Antibody recognition of an EthD family reductase

An asparagine near the end of a helix is the landmark of this site on the target, an EthD family reductase from Erythrobacteraceae. Loops of the binder, an antibody Fv, converge on it to form hydrogen bonds. None of the binders described here has been made or assayed, so all structures and binding effects are predictions.

Target sequence: MYRLINLYPTPDDPEEFKRYFVEVHLPLGANVPGAIRRGYAFAPDIQINGDIDCFCVFEADYESKEALLAALATPEAAAAGADVPNYSPKPARSLLYELTEI

Starting Fv: VH: EVQLVESGGGLVKPGGSLRLSCAASGFPFDYALMNWVRQAPGKGLEWVGRIRSKRNGAPTDYAAPVKGRFTISRDDSKNTLYLQMNSLKSEDTAVYYCTTEGWVLALLELKAYWGQGTLVTVSS VL: QSVLTQPPSVSGAPGQRVTISCTGSSSNSDLKNDVYWYQQLPGTAPKLIIYGNDERTSGVPDRFSASKSGPSASLAITGLQAEDEADYYCQSGDDKNSSLRVFGTGTKVTVL

This is the structural model for those sequences.
């Protein structure tokens, strides 16, 4: 299993970020094929122990690294990537990793 | 290949008007946030303004020196960005660039694309 | 109005290190938003080389690096080469409204 996490910093207008992300951006992202599951959370439902600026977390799981890379190369992913600056002028931080189950 | 091609520059008298166009291809223009940036001859870069996607309601933001005089619009059916410039002043003389930024998710990287620019000269 | 101040010029011999400061003042005195760096070669449009304070775009050599600390950001070029001779601009968003962008005053890098 291969996991993608996007961490978004606190925007100037959190309520507008939330509205656009849920109503516009996530439906675009749903067109990207291959995810086993997708999810998100917003502050204050994100609890942070430390000095980390994170307002929104997005997660997606893929069967493999190859499946994730293939999904990211699609036209649907290109549209999603072009859309990000519309609601998040501050860069997100991304984590991609193979999840080792215990 | 991404291409941004500006046109409509030229000589105009103070107080006049001019409309610039930017023809876009090679990326999903209708999803993209678009900017105008200018550079006076021999001077630095100056951000002019931006327009977001129509899915975001096509809101615009402008730099203070141009607010109220310049209007950014887009025609997604023609993949074209516009800059309407009114009440032009000599200090508006510059090369005008259209530009866009977007995440290339396959590379986990922010990319910026710029046109070649079009020269606007405001002179008596 | 936001201002990002850079030195007008810096110079170095081939192989040396140069640094370019970018300091916020007025309505950008805290430099709250991420800093981007652009390279403009003579007669060309600017090229984004750094985003997110310190992330190089693909194709930019490791000898380019950047950082941000408080109200100040810095671009460093090590192993200076003739092709690095260009104008360099920082860019960021206004502290109160990150949708309003501002470029730095620009720095000419000369290779001696």
């Amino acid at each position: 299993m291969y996991r993608l996490i996007n961490l978004y910093p606190t925007p100037d207008d959190p309520e507008e970020f939330k509205r656009y992300f849920v109503e516009v951006h996530l439906p675009l992202g749903a067109n990207v094929p291959g995810a086993i599951r997708r999810g998100y959370a917003f502050a204050p439902d994100i609890q942070i122990n430390g000095d980390i600026d994170c307002f929104c977390v997005f997660e997606a799981d893929y069967e493999s690294k190859e499946a994730l890379l293939a999904a990211l190369a699609t036209p649907e992913a290109a549209a999603a990537g072009a859309d990000v600056p519309n609601y998040s002028p501050k860069p997100a931080r991304s984590l991609l990793y193979e999840l080792t189950e215990i | 290949e991404v291409q941004l091609v500006e046109s409509g520059g030229g000589l105009v008298k103070p107080g006049g008007s001019l409309r610039l166009s930017c023809a876009a291809s090679g990326f999903p223009f209708d999803y993209a946030l678009m900017n105008w940036v200018r550079q006076a001859p021999g001077k630095g870069l100056e951000w002019v303004g931006r327009i977001r996607s129509k899915r975001n309601g096509a809101p615009t933001d402008y730099a203070a020196p141009v607010k109220g005089r310049f209007t950014i619009s887009r025609d997604d059916s023609k993949n074209t960005l516009y800059l309407q410039m009114n009440s032009l002043k000599s200090e508006d003389t510059a090369v005008y660039y259209c530009t866009t930024e977007g995440w290339v998710l396959a590379l986990l990287e922010l990319k910026a694309y710029w046109g070649q620019g079009t020269l606007v000269t405001v002179s008596s | 109005q936001s201002v990002l101040t850079q030195p007008p010029s810096v110079s170095g011999a081939p192989g040396q290190r140069v640094t370019i400061s970018c300091t916020g003042s007025s309505s950008n005195s805290d430099l709250k938003n991420d800093v981007y760096w652009y390279q403009q070669l003579p007669g060309t449009a600017p090229k984004l080389i750094i985003y997110g304070n310190d992330e190089r775009t693909s194709g930019v050599p490791d000898r380019f690096s950047a950082s941000k600390s408080g109200p100040s950001a810095s671009l460093a070029i090590t192993g200076l080469q003739a092709e690095d001779e260009a104008d360099y601009y920082c860019q960021s968003g206004d502290d109160k409204n990150s949708s309003l962008r501002v470029f730095g005053t620009g720095t000419k890098v000369t290779v001696l």

Numbering runs sequentially along each chain rather than by an antibody scheme. Binder residues are marked VH or VL, and unmarked residues belong to the target.

The asparagine is Asn86. In the starting design, VH Arg52 and VH Asn56 hydrogen-bond to its backbone, while VH Tyr31 and VH Ser53 bond to it through their own. CDR-H3 lies across Leu72, Gly81, Val84 and Leu96, and VL reaches Asp12, Pro91 and Arg93. Each design is built on and compared with the parent, the best design up to that point.

The paired edits VH S53L/VL G52M are predicted to be very harmful. In the parent, VH Ser53 hydrogen-bonds to Tyr20 as well as Asn86, and the backbone of VL Gly52 bonds to Arg93. The edited Fv cannot be placed reliably on the target. Larger nonpolar side chains may crowd these close polar contacts, though either edit could be responsible.

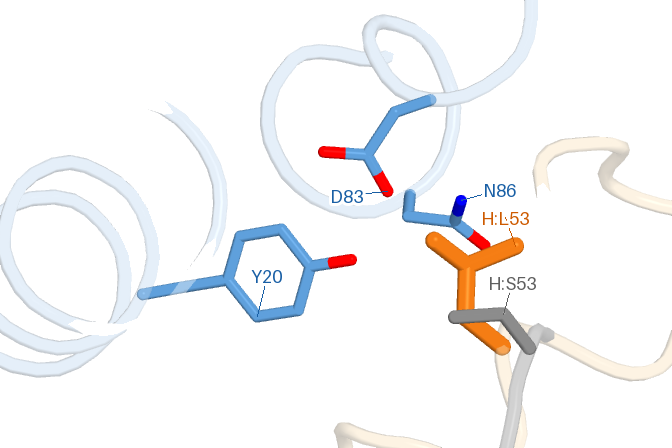
VH S53L laid onto the parent's pose, with the old side chain gray, the new one orange, and target residues Tyr20, Asp83 and Asn86 blue. Dashes in these pictures mark polar contacts in a single prediction; some don't hold up in repeat predictions, and the text doesn't count them.

With VH P28F/R55S, the modelled interface deteriorates. The phenylalanine keeps the proline's contacts with Ala78 and Ala79 and adds Pro75, but the serine only grazes Tyr20 and Val24, where the arginine rests firmly on Val24. Elsewhere, VH Tyr31 gains Asp83 and VL Gly52 loses its bond to Arg93. The added packing apparently does not repay these losses, which may include the proline's stiffening of the loop.

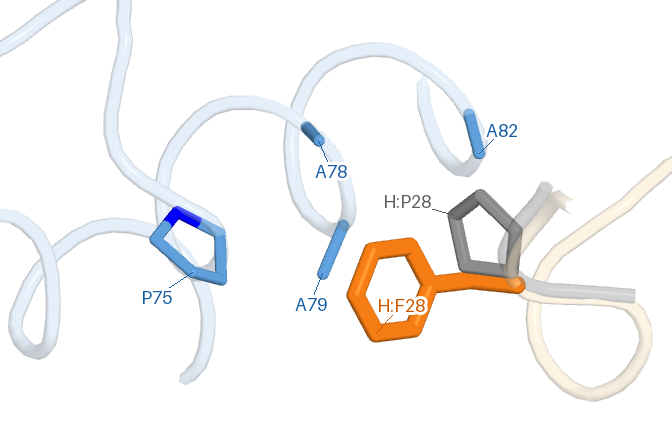
VH P28F beside Pro75, Ala78, Ala79 and Ala82.

The design VH L33T/VH S53Y/VL K96Y is computed to be strongly unfavorable. In the parent, VH Leu33 lies on Pro85, VH Ser53 bonds to Tyr20 and Asn86, and VL Lys96 just brushes Asp12. No dependable pose emerges for the new design. Enlarging VH Ser53 is again involved, which suggests limited room there without proving it.

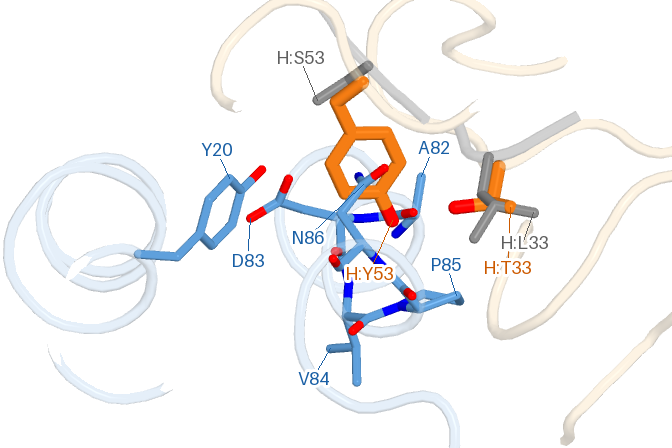
VH L33T/S53Y superimposed on the parent's pose, near Tyr20, Pro85 and Asn86.

VH R52K/VL D34E, which preserves both charges, is predicted to be beneficial. Like the arginine, the lysine lies against Asn86 and hydrogen-bonds to its backbone. The glutamate keeps the aspartate's contact with Pro91 but not its salt bridge to Arg93. These contacts do not explain the gain, and neither edit can be credited alone. Both pass into the new parent.

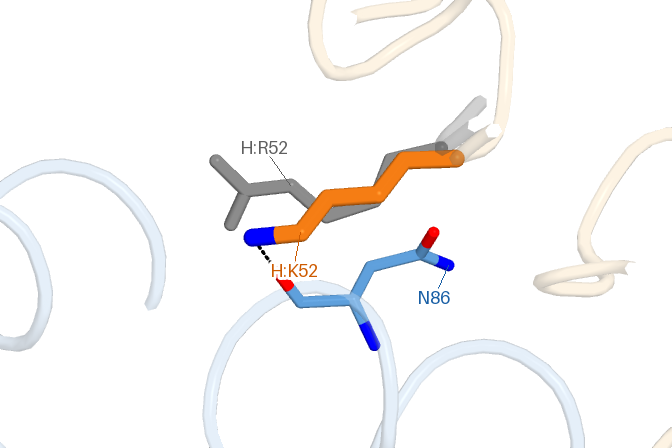
VH R52K next to Asn86.

On making VH P28W/Y31S, the modelled interface deteriorates sharply. The tryptophan keeps Ala79 and trades Ala78 for Pro75. The serine retains the backbone bond to Asn86, but touches Ala82 and Asp83 instead of the tyrosine's partners, Leu28 and Ala79. Uncovering the nonpolar Leu28 is a plausible cost, although the bulky tryptophan may contribute.

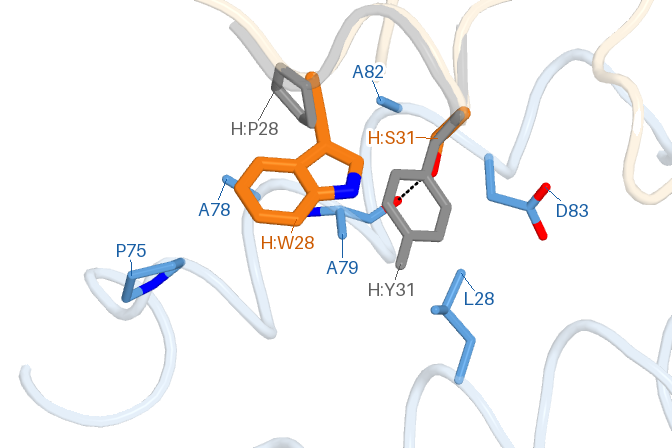
VH P28W/Y31S with Leu28, Pro75, Ala78, Ala79, Ala82 and Asp83.

The combination VH L33R/VL E55T is predicted to be highly deleterious. Arginine meets Pro85 as leucine does, while threonine gives up the glutamate's faint contact with Arg93. New contacts even appear, including a backbone hydrogen bond between VH Ala106 and Leu72, so contacts alone do not account for the result. One possibility is the cost of burying a charge against proline, which offers nothing to neutralize it.

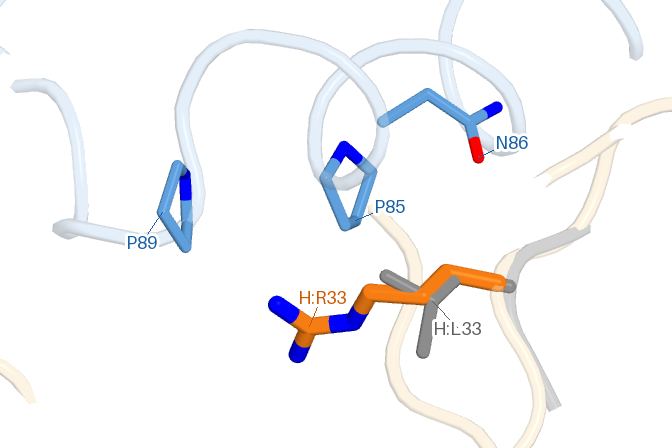
VH L33R near Pro85, Asn86 and Pro89.

VL D54S alone is predicted to be harmless. Neither side chain keeps a lasting contact with the target, which probably explains why removing the charge matters so little. The parent is unchanged.

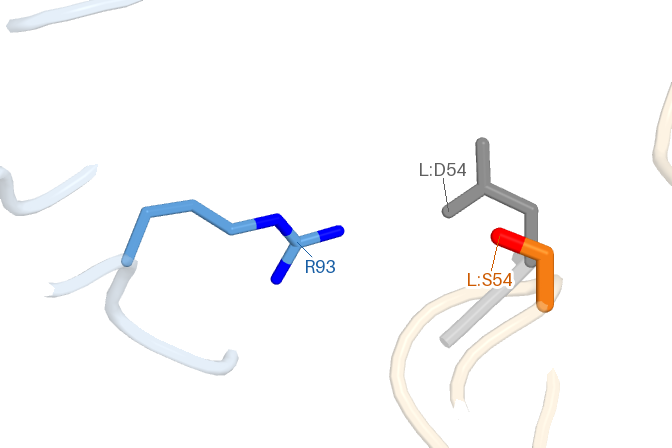
VL D54S shown with Arg93.

Together, VH P28L/VH L33R/VL S98N are computed to be very unfavorable. The parent's residues contact Ala78 and Ala79, Pro85, and Asp12, respectively, the last through both backbone and side-chain hydrogen bonds. The new pose is too uncertain to read. VH Arg33 again accompanies a large predicted loss, making it a suspect, though it is not separated from the other edits.

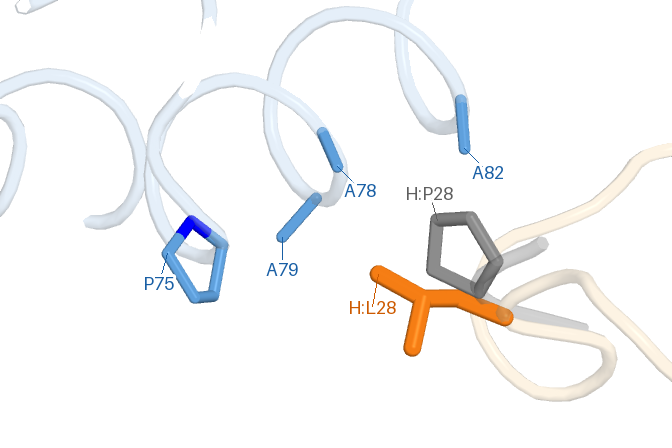
VH P28L alongside Pro75, Ala78, Ala79 and Ala82.

With the single edit VH N56Y, the modelled interface improves. The asparagine touches Tyr20 and bonds to the backbone of Asn86. Tyrosine gives up that bond but spreads across Glu16, Tyr20, Asn86 and Tyr87 and hydrogen-bonds to Glu16, while VH Leu108 picks up Ser94. A ring tipped with a hydroxyl seems well matched to an aromatic patch edged by a carboxylate. This design becomes the parent.

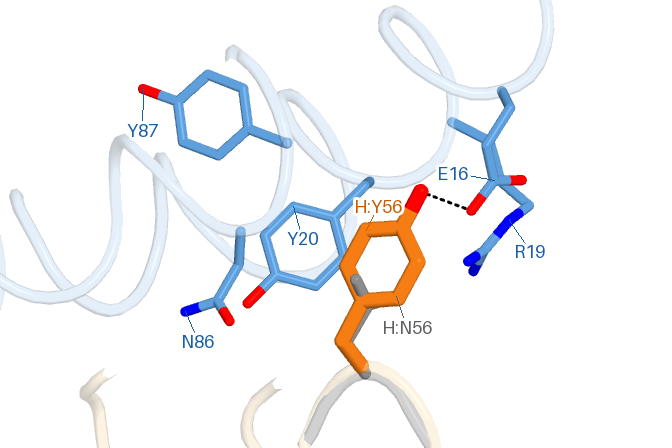
VH N56Y among Glu16, Arg19, Tyr20, Asn86 and Tyr87.

In CDR-H3, VH G102W is predicted to be neutral. Tryptophan covers Gly81, Ala82 and Pro85, which the glycine scarcely reaches. However, the neighboring VH Trp103 stops packing against Gly81, and VH Leu108 leaves Ser94. The gains and losses may cancel, perhaps because the adjacent indoles compete for space. The edit is not kept in the parent.

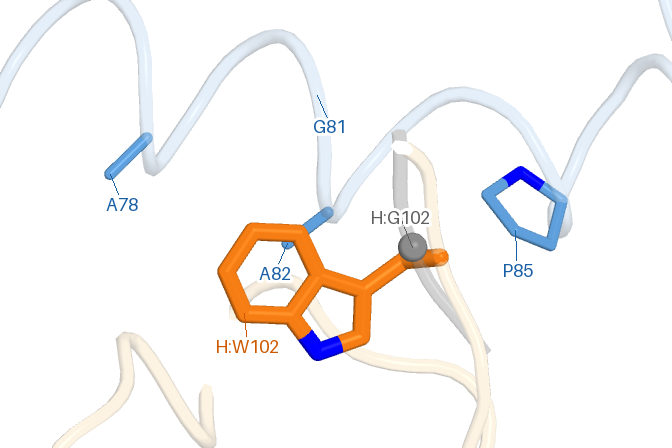
VH G102W beside Ala78, Gly81, Ala82 and Pro85.

VH Y31N/R55V/Y56F is predicted to be harmful. The asparagine keeps Ala79 and the backbone bond to Asn86 but exchanges Leu28 for Ala82 and Asp83, and the valine still meets Val24. Phenylalanine stays on Glu16 and Tyr20, yet has no hydroxyl to bond to Glu16 and loses Asn86 and Tyr87. VH Leu108 and VL Tyr36 also release Ser94 and Pro91, respectively. Removing either of the edited tyrosines could explain the decline.

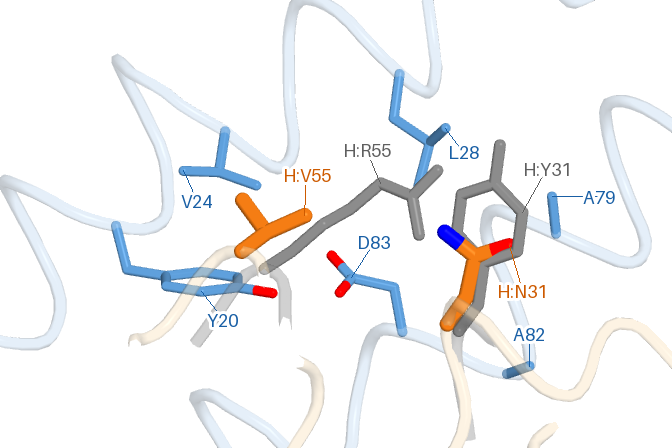
VH Y31N/R55V with Tyr20, Val24, Leu28, Ala79, Ala82 and Asp83.

After VH L33P, the modelled interface is about as good as before. Proline lies against Pro85 and Asn86, just as leucine does in this parent. VL Glu55 gains a salt bridge to Arg93, and VH Leu108 loses Ser94. A compact nonpolar side chain appears sufficient here, but the parent keeps its leucine.

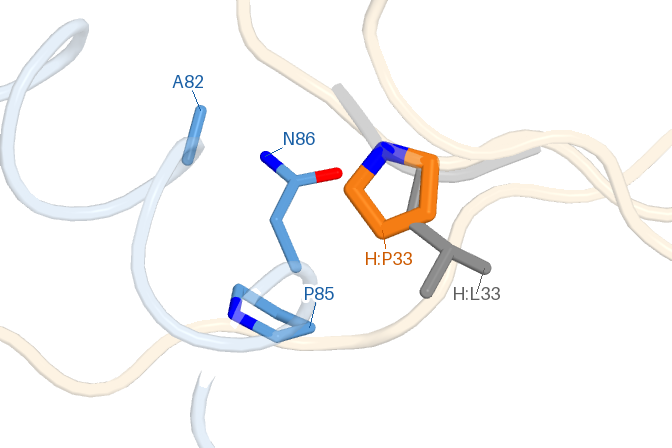
VH L33P near Ala82, Pro85 and Asn86.

The edits VH Y31K/VH Y56E/VL N97K are predicted to be strongly deleterious. VH Lys31 reproduces the tyrosine's contacts with Leu28, Ala79 and Asn86, and VL Lys97 skims Asp12 as the asparagine does. VH Glu56 keeps Tyr20 and forms a salt bridge with Arg19, but sheds the ring's other contacts and sets its negative charge close to Glu16. Repulsion and lost packing there are the likeliest causes.

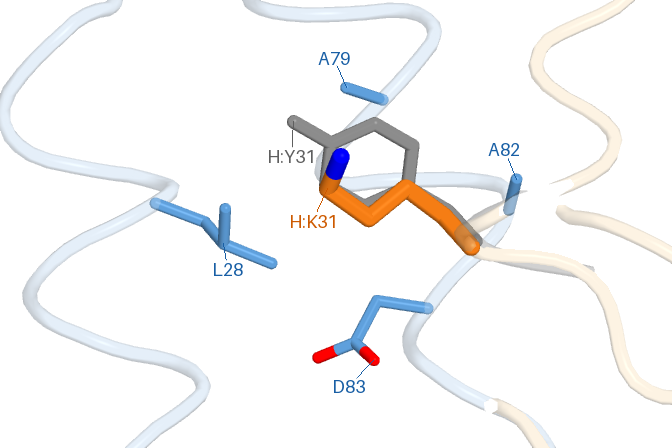
VH Y31K beside Leu28, Ala79, Ala82 and Asp83.

By itself, VH K52S is computed to be unfavorable. Lysine lies along Asn86 and bonds to its backbone, whereas serine hardly reaches it. The bond from VH Tyr56 to Glu16 also disappears, as does the contact of VH Leu108 with Ser94. The position seems to need a long hydrogen-bond donor, a description that fits both lysine and the original arginine.

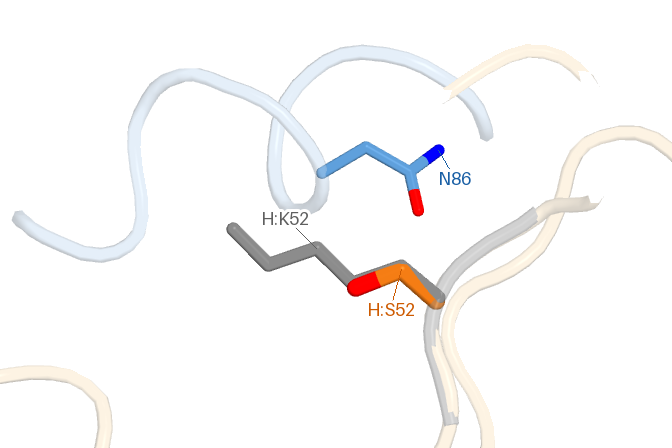
VH K52S next to Asn86.

The CDR-H3 design VH G102W/W103S/A106S is predicted to be helpful. VH Trp102 again covers Gly81, Ala82 and Pro85. VH Ser103 only brushes Gly81, surrendering the old tryptophan's backbone bond to that residue and its packing against Gly81, Val84, Pro91 and Ala92. VH Ser106 sits more firmly on Leu72 than the alanine does. VH Leu105 gains Leu4 and VL Ser98 gains Lys90, while VH Leu108 leaves Ser94 and both VL Glu34 and VL Tyr36 leave Pro91. Since VH G102W alone is neutral, a smaller neighbor may let the loop settle around the new indole, although the two serine edits are not separated. All three edits enter the parent.

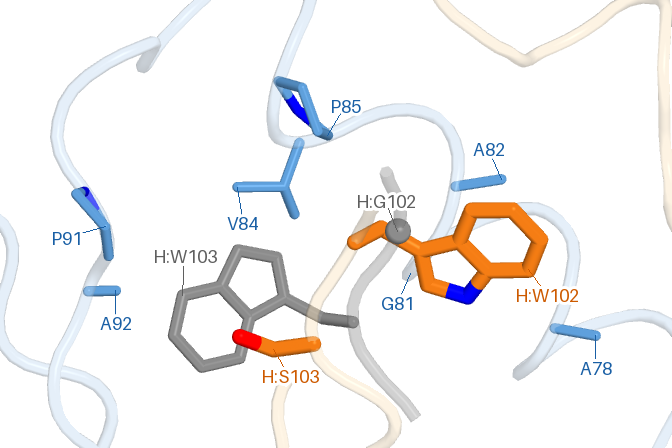
VH G102W/W103S with Gly81, Ala82, Val84, Pro85, Pro91 and Ala92.

When VH W102R is introduced, the modelled interface deteriorates. The indole's packing against Gly81, Ala82 and Pro85 gives way to glancing contacts with Pro85, Pro91 and Ala92. VH Glu101 and VH Val104 gain Pro85 and Val84, respectively, but VH Leu105 loses Leu4 and Leu72, and VH Ser106 also leaves Leu72. This stretch of helix, with its small side chains, probably seats a broad ring better than a flexible charged chain.

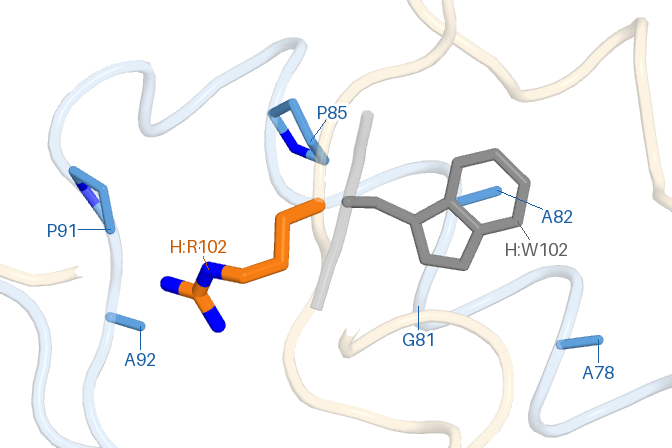
VH W102R near Gly81, Ala82, Pro85, Pro91 and Ala92.

VH L33F/VH S103Y/VL N97Y is predicted to be deleterious. Phenylalanine keeps the leucine's contact with Pro85 but loses Asn86. VH Tyr103 merely grazes Gly81 and Ser94, and VL Tyr97 remains at the fringe of Asp12, much like the residues they replace. The rings seem to add bulk without useful packing, though no single edit can be blamed.

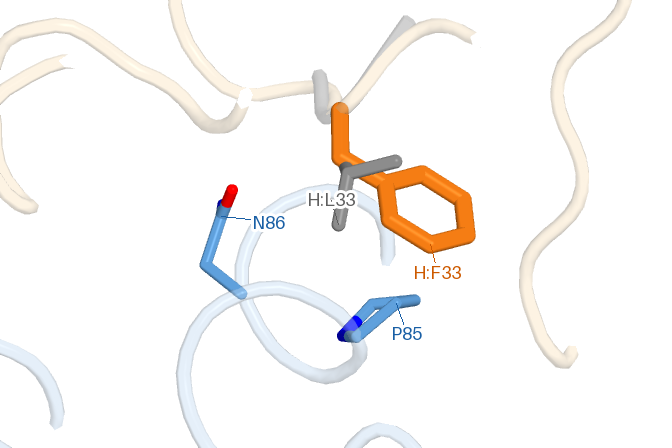
VH L33F beside Pro85 and Asn86.

The best design overall carries VH R52K/N56Y/G102W/W103S/A106S and VL D34E. It is predicted to be far better than the starting Fv, and its interface is modelled with confidence.

Final Fv: VH: EVQLVESGGGLVKPGGSLRLSCAASGFPFDYALMNWVRQAPGKGLEWVGRIKSKRYGAPTDYAAPVKGRFTISRDDSKNTLYLQMNSLKSEDTAVYYCTTEWSVLSLLELKAYWGQGTLVTVSS VL: QSVLTQPPSVSGAPGQRVTISCTGSSSNSDLKNEVYWYQQLPGTAPKLIIYGNDERTSGVPDRFSASKSGPSASLAITGLQAEDEADYYCQSGDDKNSSLRVFGTGTKVTVL

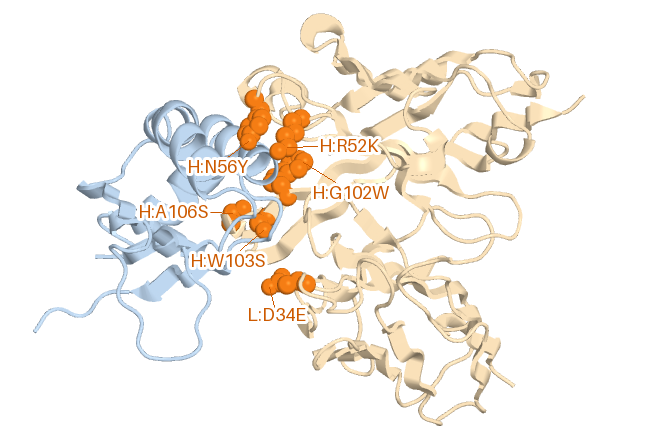
The whole final complex, with the target pale blue, the binder pale orange, and side chains that differ from the start as orange spheres.

The predictions favor a binder that holds Asn86 with hydrogen bonds and covers the surrounding helices with aromatic rings. The clearest preferences, from single edits, are a long donor such as lysine at VH 52, tyrosine at VH 56 to span Glu16, Tyr20 and Tyr87, and tryptophan over arginine at VH 102, against Gly81, Ala82 and Pro85. That tryptophan improves on glycine only in the design with serines at VH 103 and VH 106. At VH 33, nonpolar leucine and proline serve about equally.

Combined edits argue more tentatively for keeping VH Pro28 on Ala78 and Ala79, VH Tyr31 on Leu28, the small VH Ser53 beside Asn86, and VH Arg55 on Val24. VH Leu105 and VH Leu108, resting on target leucines, and VL Ser98, bonded to Asp12, complete the modelled interface. The predictions disfavor shortening VH 52 and, less certainly, adding bulk at VH 53, arginine at VH 33, or a negative charge facing Glu16.